Scientist: A loop phenylalanine is the only aromatic residue at this site on our target, a putative Nudix hydrolase family ADP-ribose pyrophosphatase from Hyphomicrobiales.

The target sequence is: MIDQHQRPYLASYCMLRVNDSILLQRRFNTGYLDGLWALPSGHVNTGEDAISAASRELREETGLVVKPDAWRFVCAMHRQTDRTIIDLFFATDVFAGEPKIRERDKSDGLEFFPLDTLPRELAGYVGVAIRCLLGQALPQGSFYMEGWG

The starting design is a 90-residue minibinder: NMEYLKRRVRAELSVLIEILREQGNHEAAEAFKRMMDDPKVDEYAEEQIELLEKIFPEIDEKDKELVGVLLDQLKSFKEQRKEVRRRANQ

Predicted complex (target, then binder):
């Protein structure tokens, strides 16, 4: 039987802003985009909505607490890598706690970077999300596609 | 700046209030709520810290790590307020 419908992975991404800086997390020993700065993020679990997943992943990876109603939608991405994935990006500047790397086997950097001097070693699609956060127009609005041949 | 600092303090207090209400400590929750809602929330740093330290032994074990971090953040914001005010006076 041929399955005609995508069953993409669904992931939530956390864009935490402090004044004119954004929290980035450097990937380490994961086998994917290692050495690049990206965002705290993870898959949405069965029975979980995407906003709740953003809060859960952020706390698991950094210890920071964001109440679900503090998130604002930024953009969505439909990406084809070694898998098909829908990425949902949420932003806030309202959070509690102190950032700490809680998964040192998967990350070796967690820092706020000024939005006007982002690191060169930034994951490309994260850079697109940041441009969307800053209100820069994309061809399809708050929606981006990558990896579709 | 001072407005961002106030928002950060309110975020810490909001989480704390939720924990306290869940535990049934409504008196402490209301005290923090009154401070959180005050436009001069940054001026109550000493009171926030003192109250939290007073009630800390009563925090449920499952929440002590997080509340401890919240306490440390309030202390950090108190010190940061001094720097924000120093720069504003230059």
């Amino acid at each position: 039987m041929i399955d005609q419908h995508q069953r993409p992975y669904l992931a939530s991404y956390c864009m935490l802003r402090v004044n004119d800086s954004i929290l980035l997390q450097r990937r380490f020993n994961t086998g994917y985009l290692d050495g690049l700065w990206a965002l705290p993020s993870g898959h949405v679990n069965t029975g979980e909505d995407a906003i709740s997943a953003a809060s859960r992943e952020l706390r698991e990876e950094t210890g920071l607490v964001v109440k679900p109603d503090a998130w604002r939608f930024v953009c969505a991405m439909h990406r084809q890598t070694d898998r098909t994935i829908i990425d949902l990006f949420f932003a806030t500047d309202v959070f509690a706690g102190e950032p700490k790397i809680r998964e040192r086997d998967k990350s070796d950097g967690l820092e706020f970077f000024p939005l006007d001097t982002l690191p060169r070693e930034l994951a490309g699609y994260v850079g697109v999300a940041i441009r969307c956060l800053l209100g820069q127009a994309l061809p399809q609005g708050s929606f981006y596609m990558e990896g579709w041949g | 700046n001072m407005e961002y600092l106030k928002r950060r303090v309110r975020a810490e207090l909001s989480v704390l209030i939720e924990i306290l209400r869940e535990q049934g400590n409504h008196e402490a929750a209301e005290a923090f709520k009154r401070m959180m809602d005050d436009p001069k929330v940054d001026e109550y740093a000493e009171e926030q810290i003192e109250l939290l330290e007073k009630i800390f032994p009563e925090i449920d074990e499952k929440d002590k790590e997080l509340v401890g971090v919240l306490l440390d953040q309030l202390k950090s914001f108190k010190e940061q307020r001094k720097e924000v005010r120093r720069r504003a006076n230059q």

How do they meet?

Colleague: Binder helix 1 lies against target V18, V65, K67 and the loop from D93 to G97, while helix 4 reaches V65, G97, E98 and R102. All structures and outcomes here come from computation rather than measurement.

Scientist: Taking the start as our incumbent, the design to beat, tell me whether the binder edit E18Y affects binding.

Colleague: It seems to: predicted binding weakens. E18, on helix 1, only grazes target K67. The tyrosine design cannot be placed reliably, so the cause is uncertain, though an acid may suit that lysine's neighborhood better than a bulky ring.

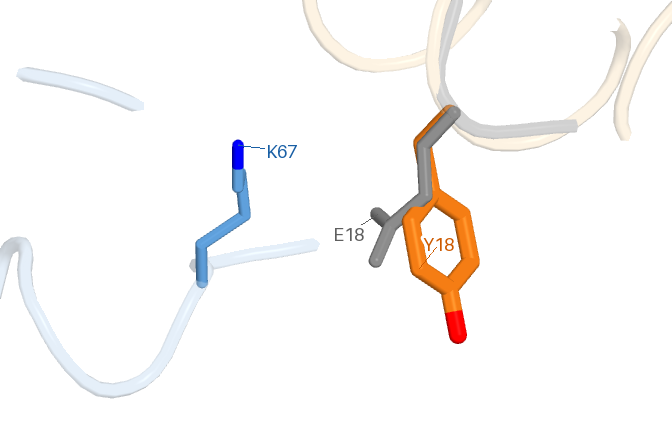
E18Y near target K67, laid onto the incumbent's pose, with the old side chain gray, the new one orange and target residues blue. Throughout, dashed lines are the polar contacts of just the one model drawn; the text goes by what most predictions agree on, which may be fewer bonds.

Scientist: Is the effect of Y4E on affinity positive, negative, or null?

Colleague: Negative, as modelled. Y4, on helix 1, rests against target V18, and with glutamate the binding arrangement is uncertain. A small charged group is probably a poor substitute for a ring covering a nonpolar side chain.

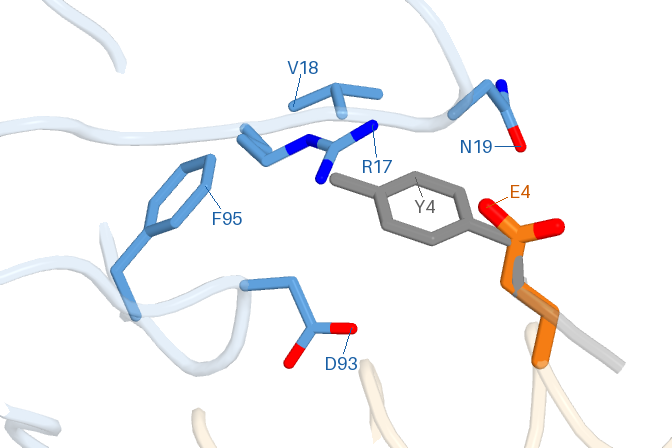
Y4E with target R17, V18, N19, D93 and F95.

Scientist: Does L66R make this a weaker binder?

Colleague: Yes, it is predicted to be weaker. L66, on helix 4, makes a hydrophobic contact with target V65. No dependable pose emerges for arginine, whose long, charged side chain presumably fits a valine less well.

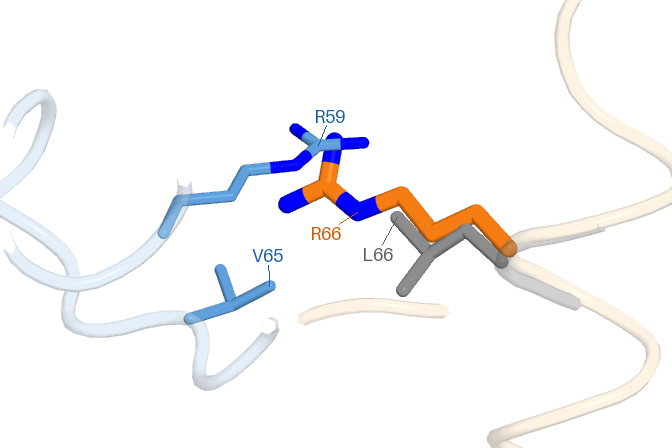
L66R laid onto the incumbent's pose, with target R59 and V65.

Scientist: Compared with the incumbent, does the A45L design have improved binding?

Colleague: No, computed binding declines. A45, on helix 3, has no persistent target contact, and the leucine design's placement is unclear. The contacts don't explain this, though extra bulk might disturb the binder's own packing.

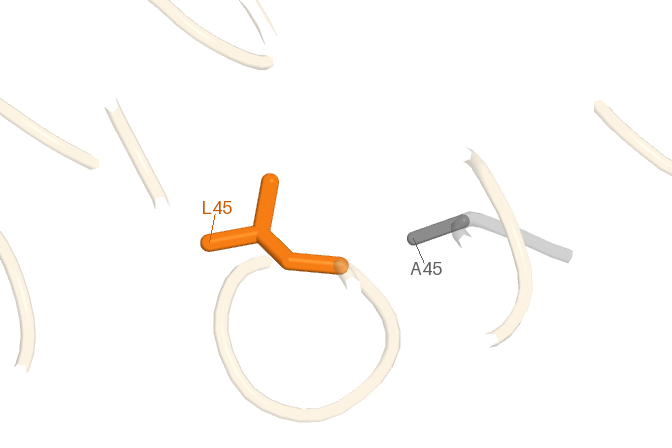
A45L, with no target residue close enough to draw.

Scientist: Tell me whether L66K affects binding.

Colleague: It seems to: modelled binding weakens. Leucine's contact with target V65 gives way to an uncertain arrangement. Lysine, like arginine, brings a flexible chain and a charge to a spot that appears to prefer compact hydrocarbon.

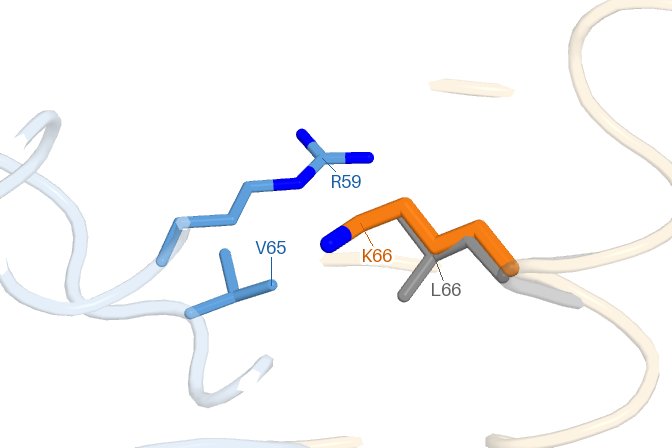
L66K laid onto the incumbent's pose, beside target R59 and V65.

Scientist: Is the effect of R8F positive, negative, or null?

Colleague: Negative, by prediction. R8, on helix 1, lies against target F95. Pairing two aromatic rings sounds attractive, but this design finds no convincing pose. Arginine can also pack against a ring, and its flexibility may suit the geometry better.

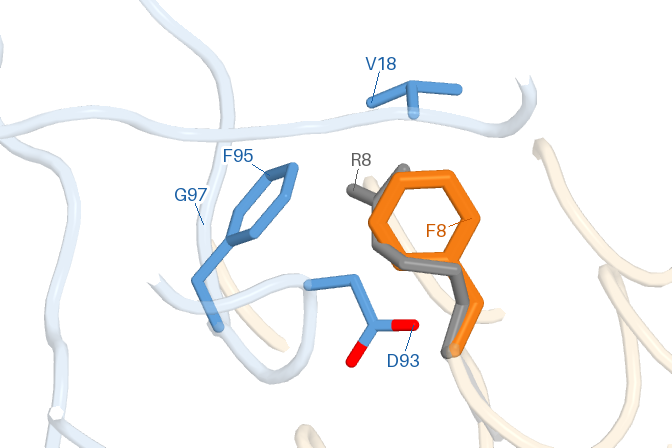
R8F laid onto the incumbent's pose, with target V18, D93, F95 and G97.

Scientist: I wonder whether E65K makes the binder weaker.

Colleague: Yes, weaker binding is expected. E65, on helix 4, forms a salt bridge with target R102. Where the lysine would sit is unresolved, but reversing the charge plausibly turns attraction into repulsion.

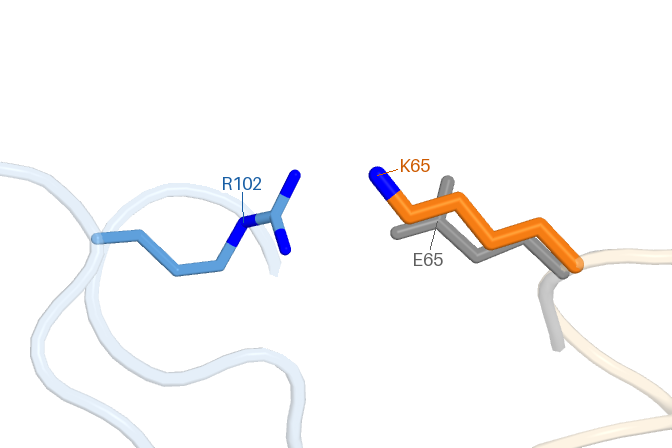
E65K laid onto the incumbent's pose, near target R102.

Scientist: Does Y4N improve on the incumbent?

Colleague: No, predicted binding declines. The tyrosine that meets target V18 is gone again, and no trustworthy pose results. Since asparagine is neutral, losing the large ring is a likelier common explanation for both Y4 edits than charge alone.

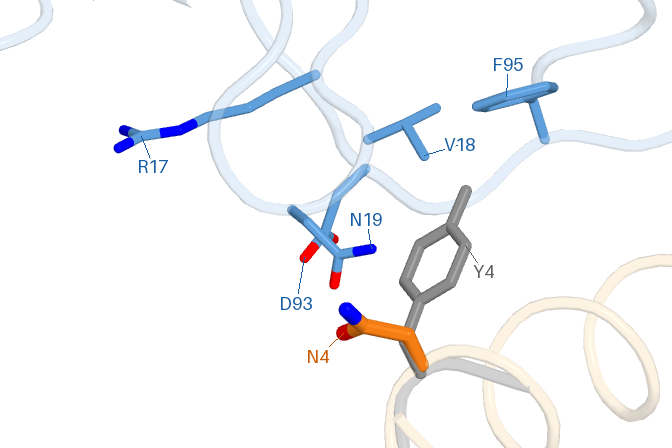
Y4N laid onto the incumbent's pose, with target R17, V18, N19, D93 and F95.

Scientist: Tell me whether S14Y affects binding.

Colleague: It seems to: computed binding weakens. S14, on helix 1, hydrogen bonds to target K67. Tyrosine carries its hydroxyl much farther from the backbone and may overshoot that partner, although its placement is too doubtful to tell.

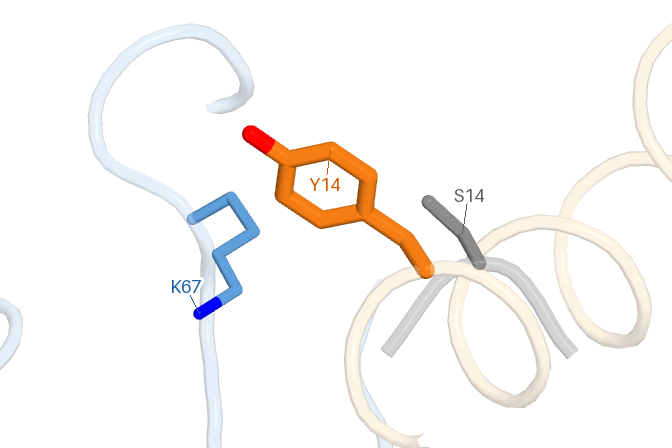
S14Y beside target K67.

Scientist: Is the effect of V69D positive, negative, or null?

Colleague: Positive, and the predicted gain is large. V69, on helix 4, sits against target G97. Aspartate instead contacts target E98 and forms a salt bridge with K100. Binder E65 also bridges to that lysine, and binder Y4 gains a hydrogen bond to the backbone of target D93. The new charge pairs probably outweigh two costs: D69 lies near the similarly charged E98, and binder Q73 loses its hydrogen bond to the backbone of target G97. This design becomes the incumbent.

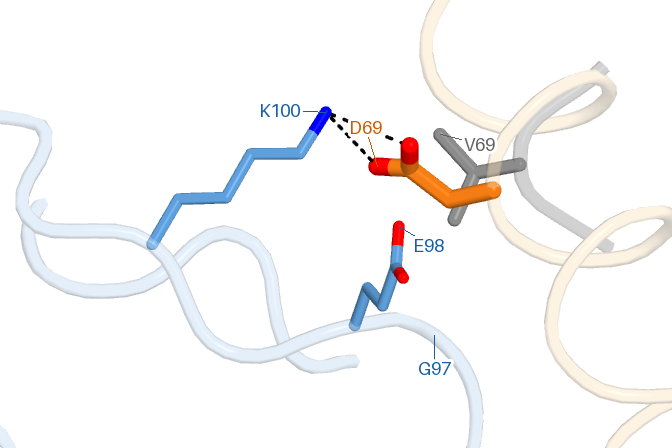
V69D with target G97, E98 and K100.

Scientist: Does adding E12V make it a weaker binder?

Colleague: Not weaker; stronger, in fact, as modelled. E12, on helix 1, contacts target A96 and hydrogen bonds to the G97 backbone. Valine keeps only the A96 contact, but helix 4 engages that loop further: D69 meets G97, while Q73 touches A96 and regains its G97 bond. Binder E65 loses its bridge to target K100, yet binder D69 and D72 no longer crowd the acidic target E98. A small nonpolar residue may let both helices settle better. The incumbent now carries V69D and E12V.

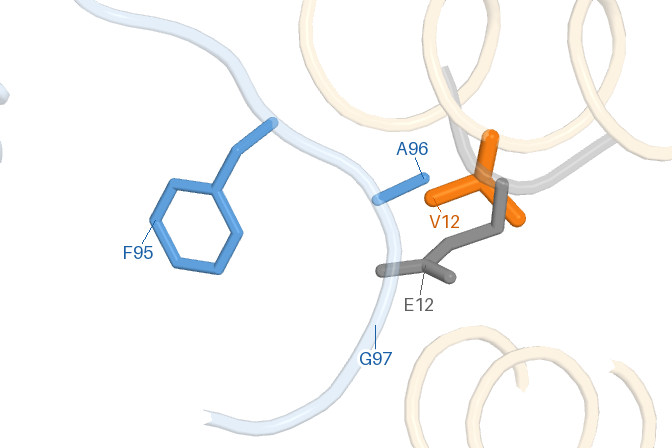
E12V with target F95, A96 and G97.

Scientist: Against that incumbent, does L66M improve binding?

Colleague: No, predicted binding declines. Methionine still meets target V65, and binder R8 gains a hydrogen bond to the backbone of target F95. However, binder V15 and Q73 lose contact with target A96, and binder D69 with G97. The unbranched chain may seat the binder differently, suggesting that hydrophobicity alone is insufficient.

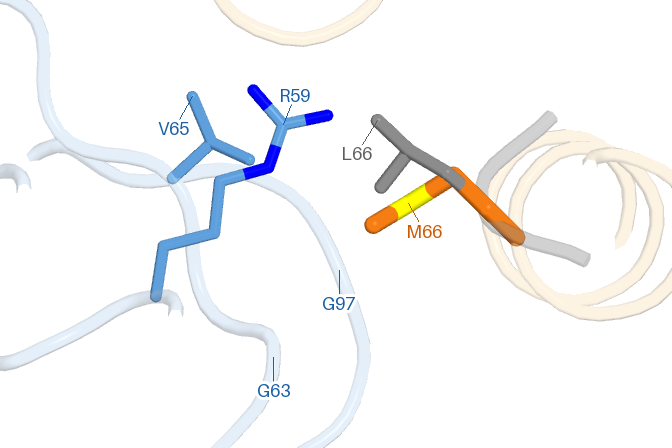
L66M with target R59, G63, V65 and G97.

Scientist: Tell me whether L66A affects binding.

Colleague: It seems to: modelled binding weakens greatly, and no reliable arrangement remains. Alanine's methyl group is probably too short to replace leucine against target V65, leaving a gap.

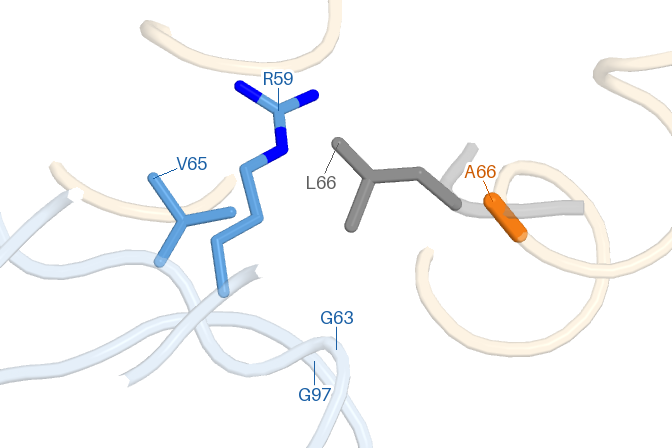
L66A with target R59, G63, V65 and G97.

Scientist: Is the effect of L70I positive, negative, or null?

Colleague: Positive, by computation. At this helix 4 position, both leucine and isoleucine rest on target A96. The difference appears next door, where binder D69 gains a hydrogen bond to the backbone of target E98. Moving the side-chain branch nearer the binder's backbone may adjust how the helix meets the loop. L70I joins the incumbent.

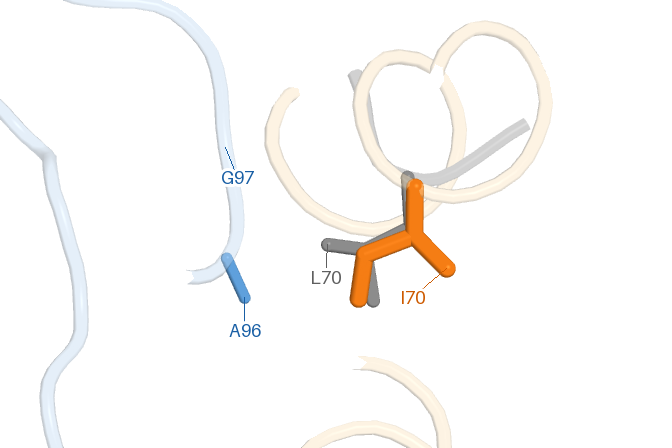
L70I with target A96 and G97.

Scientist: I wonder whether E65F makes the binder weaker.

Colleague: Yes, it is predicted to be far weaker. E65 now lies against target K100 as well as pairing with R102, and the phenylalanine design has no clear placement. Together with E65K, this suggests that these basic residues favor a negative charge, for which an aromatic ring is no substitute.

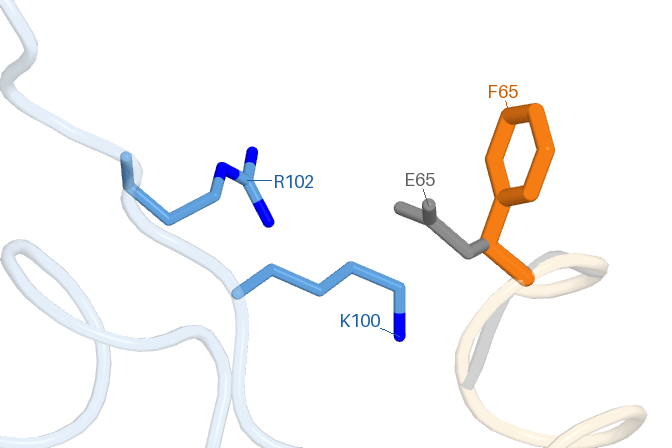
E65F laid onto the incumbent's pose, with target K100 and R102.

Scientist: Does the D42E design bind better than the incumbent?

Colleague: No, expected binding is on a par. Neither acid at this helix 3 position touches the target consistently, and the charge is unchanged, so little effect seems reasonable. The incumbent keeps D42.

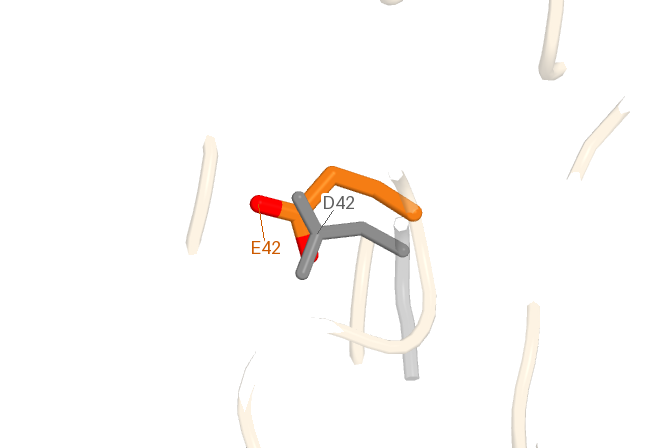
D42E, with no target residue close enough to draw.

Scientist: Tell me whether L66T affects binding.

Colleague: It seems to: predicted binding weakens. Where leucine packs against target V65, threonine only brushes V65 and R59. Binder E65 recovers its salt bridge with target K100, but that apparently cannot make up for a shorter, more polar side chain at the hydrophobic contact.

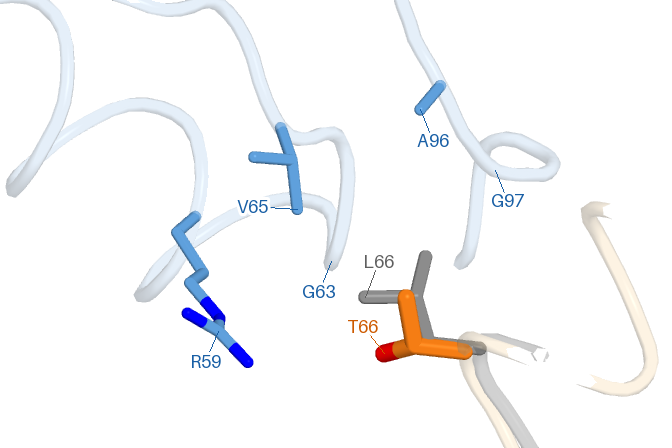
L66T with target R59, G63, V65, A96 and G97.

Scientist: Which design is best overall?

Colleague: The one carrying V69D, E12V and L70I. It is predicted to bind far better than the start, and its interface is modelled with confidence.

Its sequence is: NMEYLKRRVRAVLSVLIEILREQGNHEAAEAFKRMMDDPKVDEYAEEQIELLEKIFPEIDEKDKELVGDILDQLKSFKEQRKEVRRRANQ

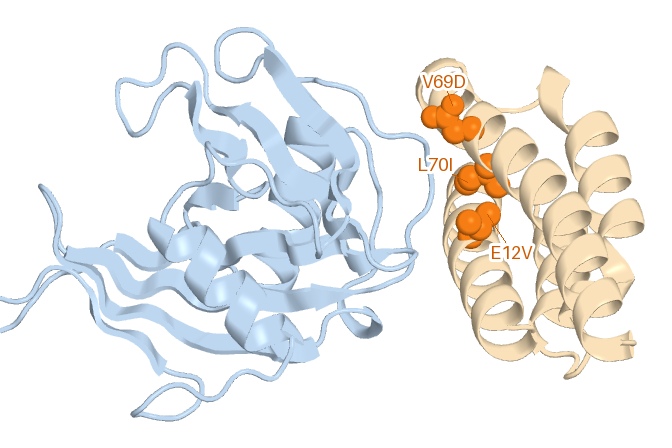
The whole final complex, with the target pale blue, the binder pale orange and the side chains changed by E12V, V69D and L70I as orange spheres.

Scientist: So what does this target want from a binder?

Colleague: The predictions favor a closely fitted nonpolar center with polar partners around it. Binder V12, V15 and I70 gather around target A96, binder V15 and L66 cover target V65, and binder A11 meets target V94. Shape appears to matter: isoleucine is preferred to leucine at position 70, and leucine at 66 outranks arginine, lysine, methionine, alanine and threonine.

They also favor acids at binder positions 65 and 69, facing target R102 and K100 respectively, along with tyrosine at 4, arginine at 8, glutamate at 18 and a small hydrogen-bonding residue at 14 for target K67. Binder R7 pairs with target D93, and binder Q73 bonds to the backbone of target F95 and G97, though no edit tests either position.

The things to avoid, on these predictions, are removing the acid at binder position 65, shrinking or charging 66, trading the ring at 4 for a small polar group, and putting aromatics at 8, 14 or 18 or extra bulk at 45.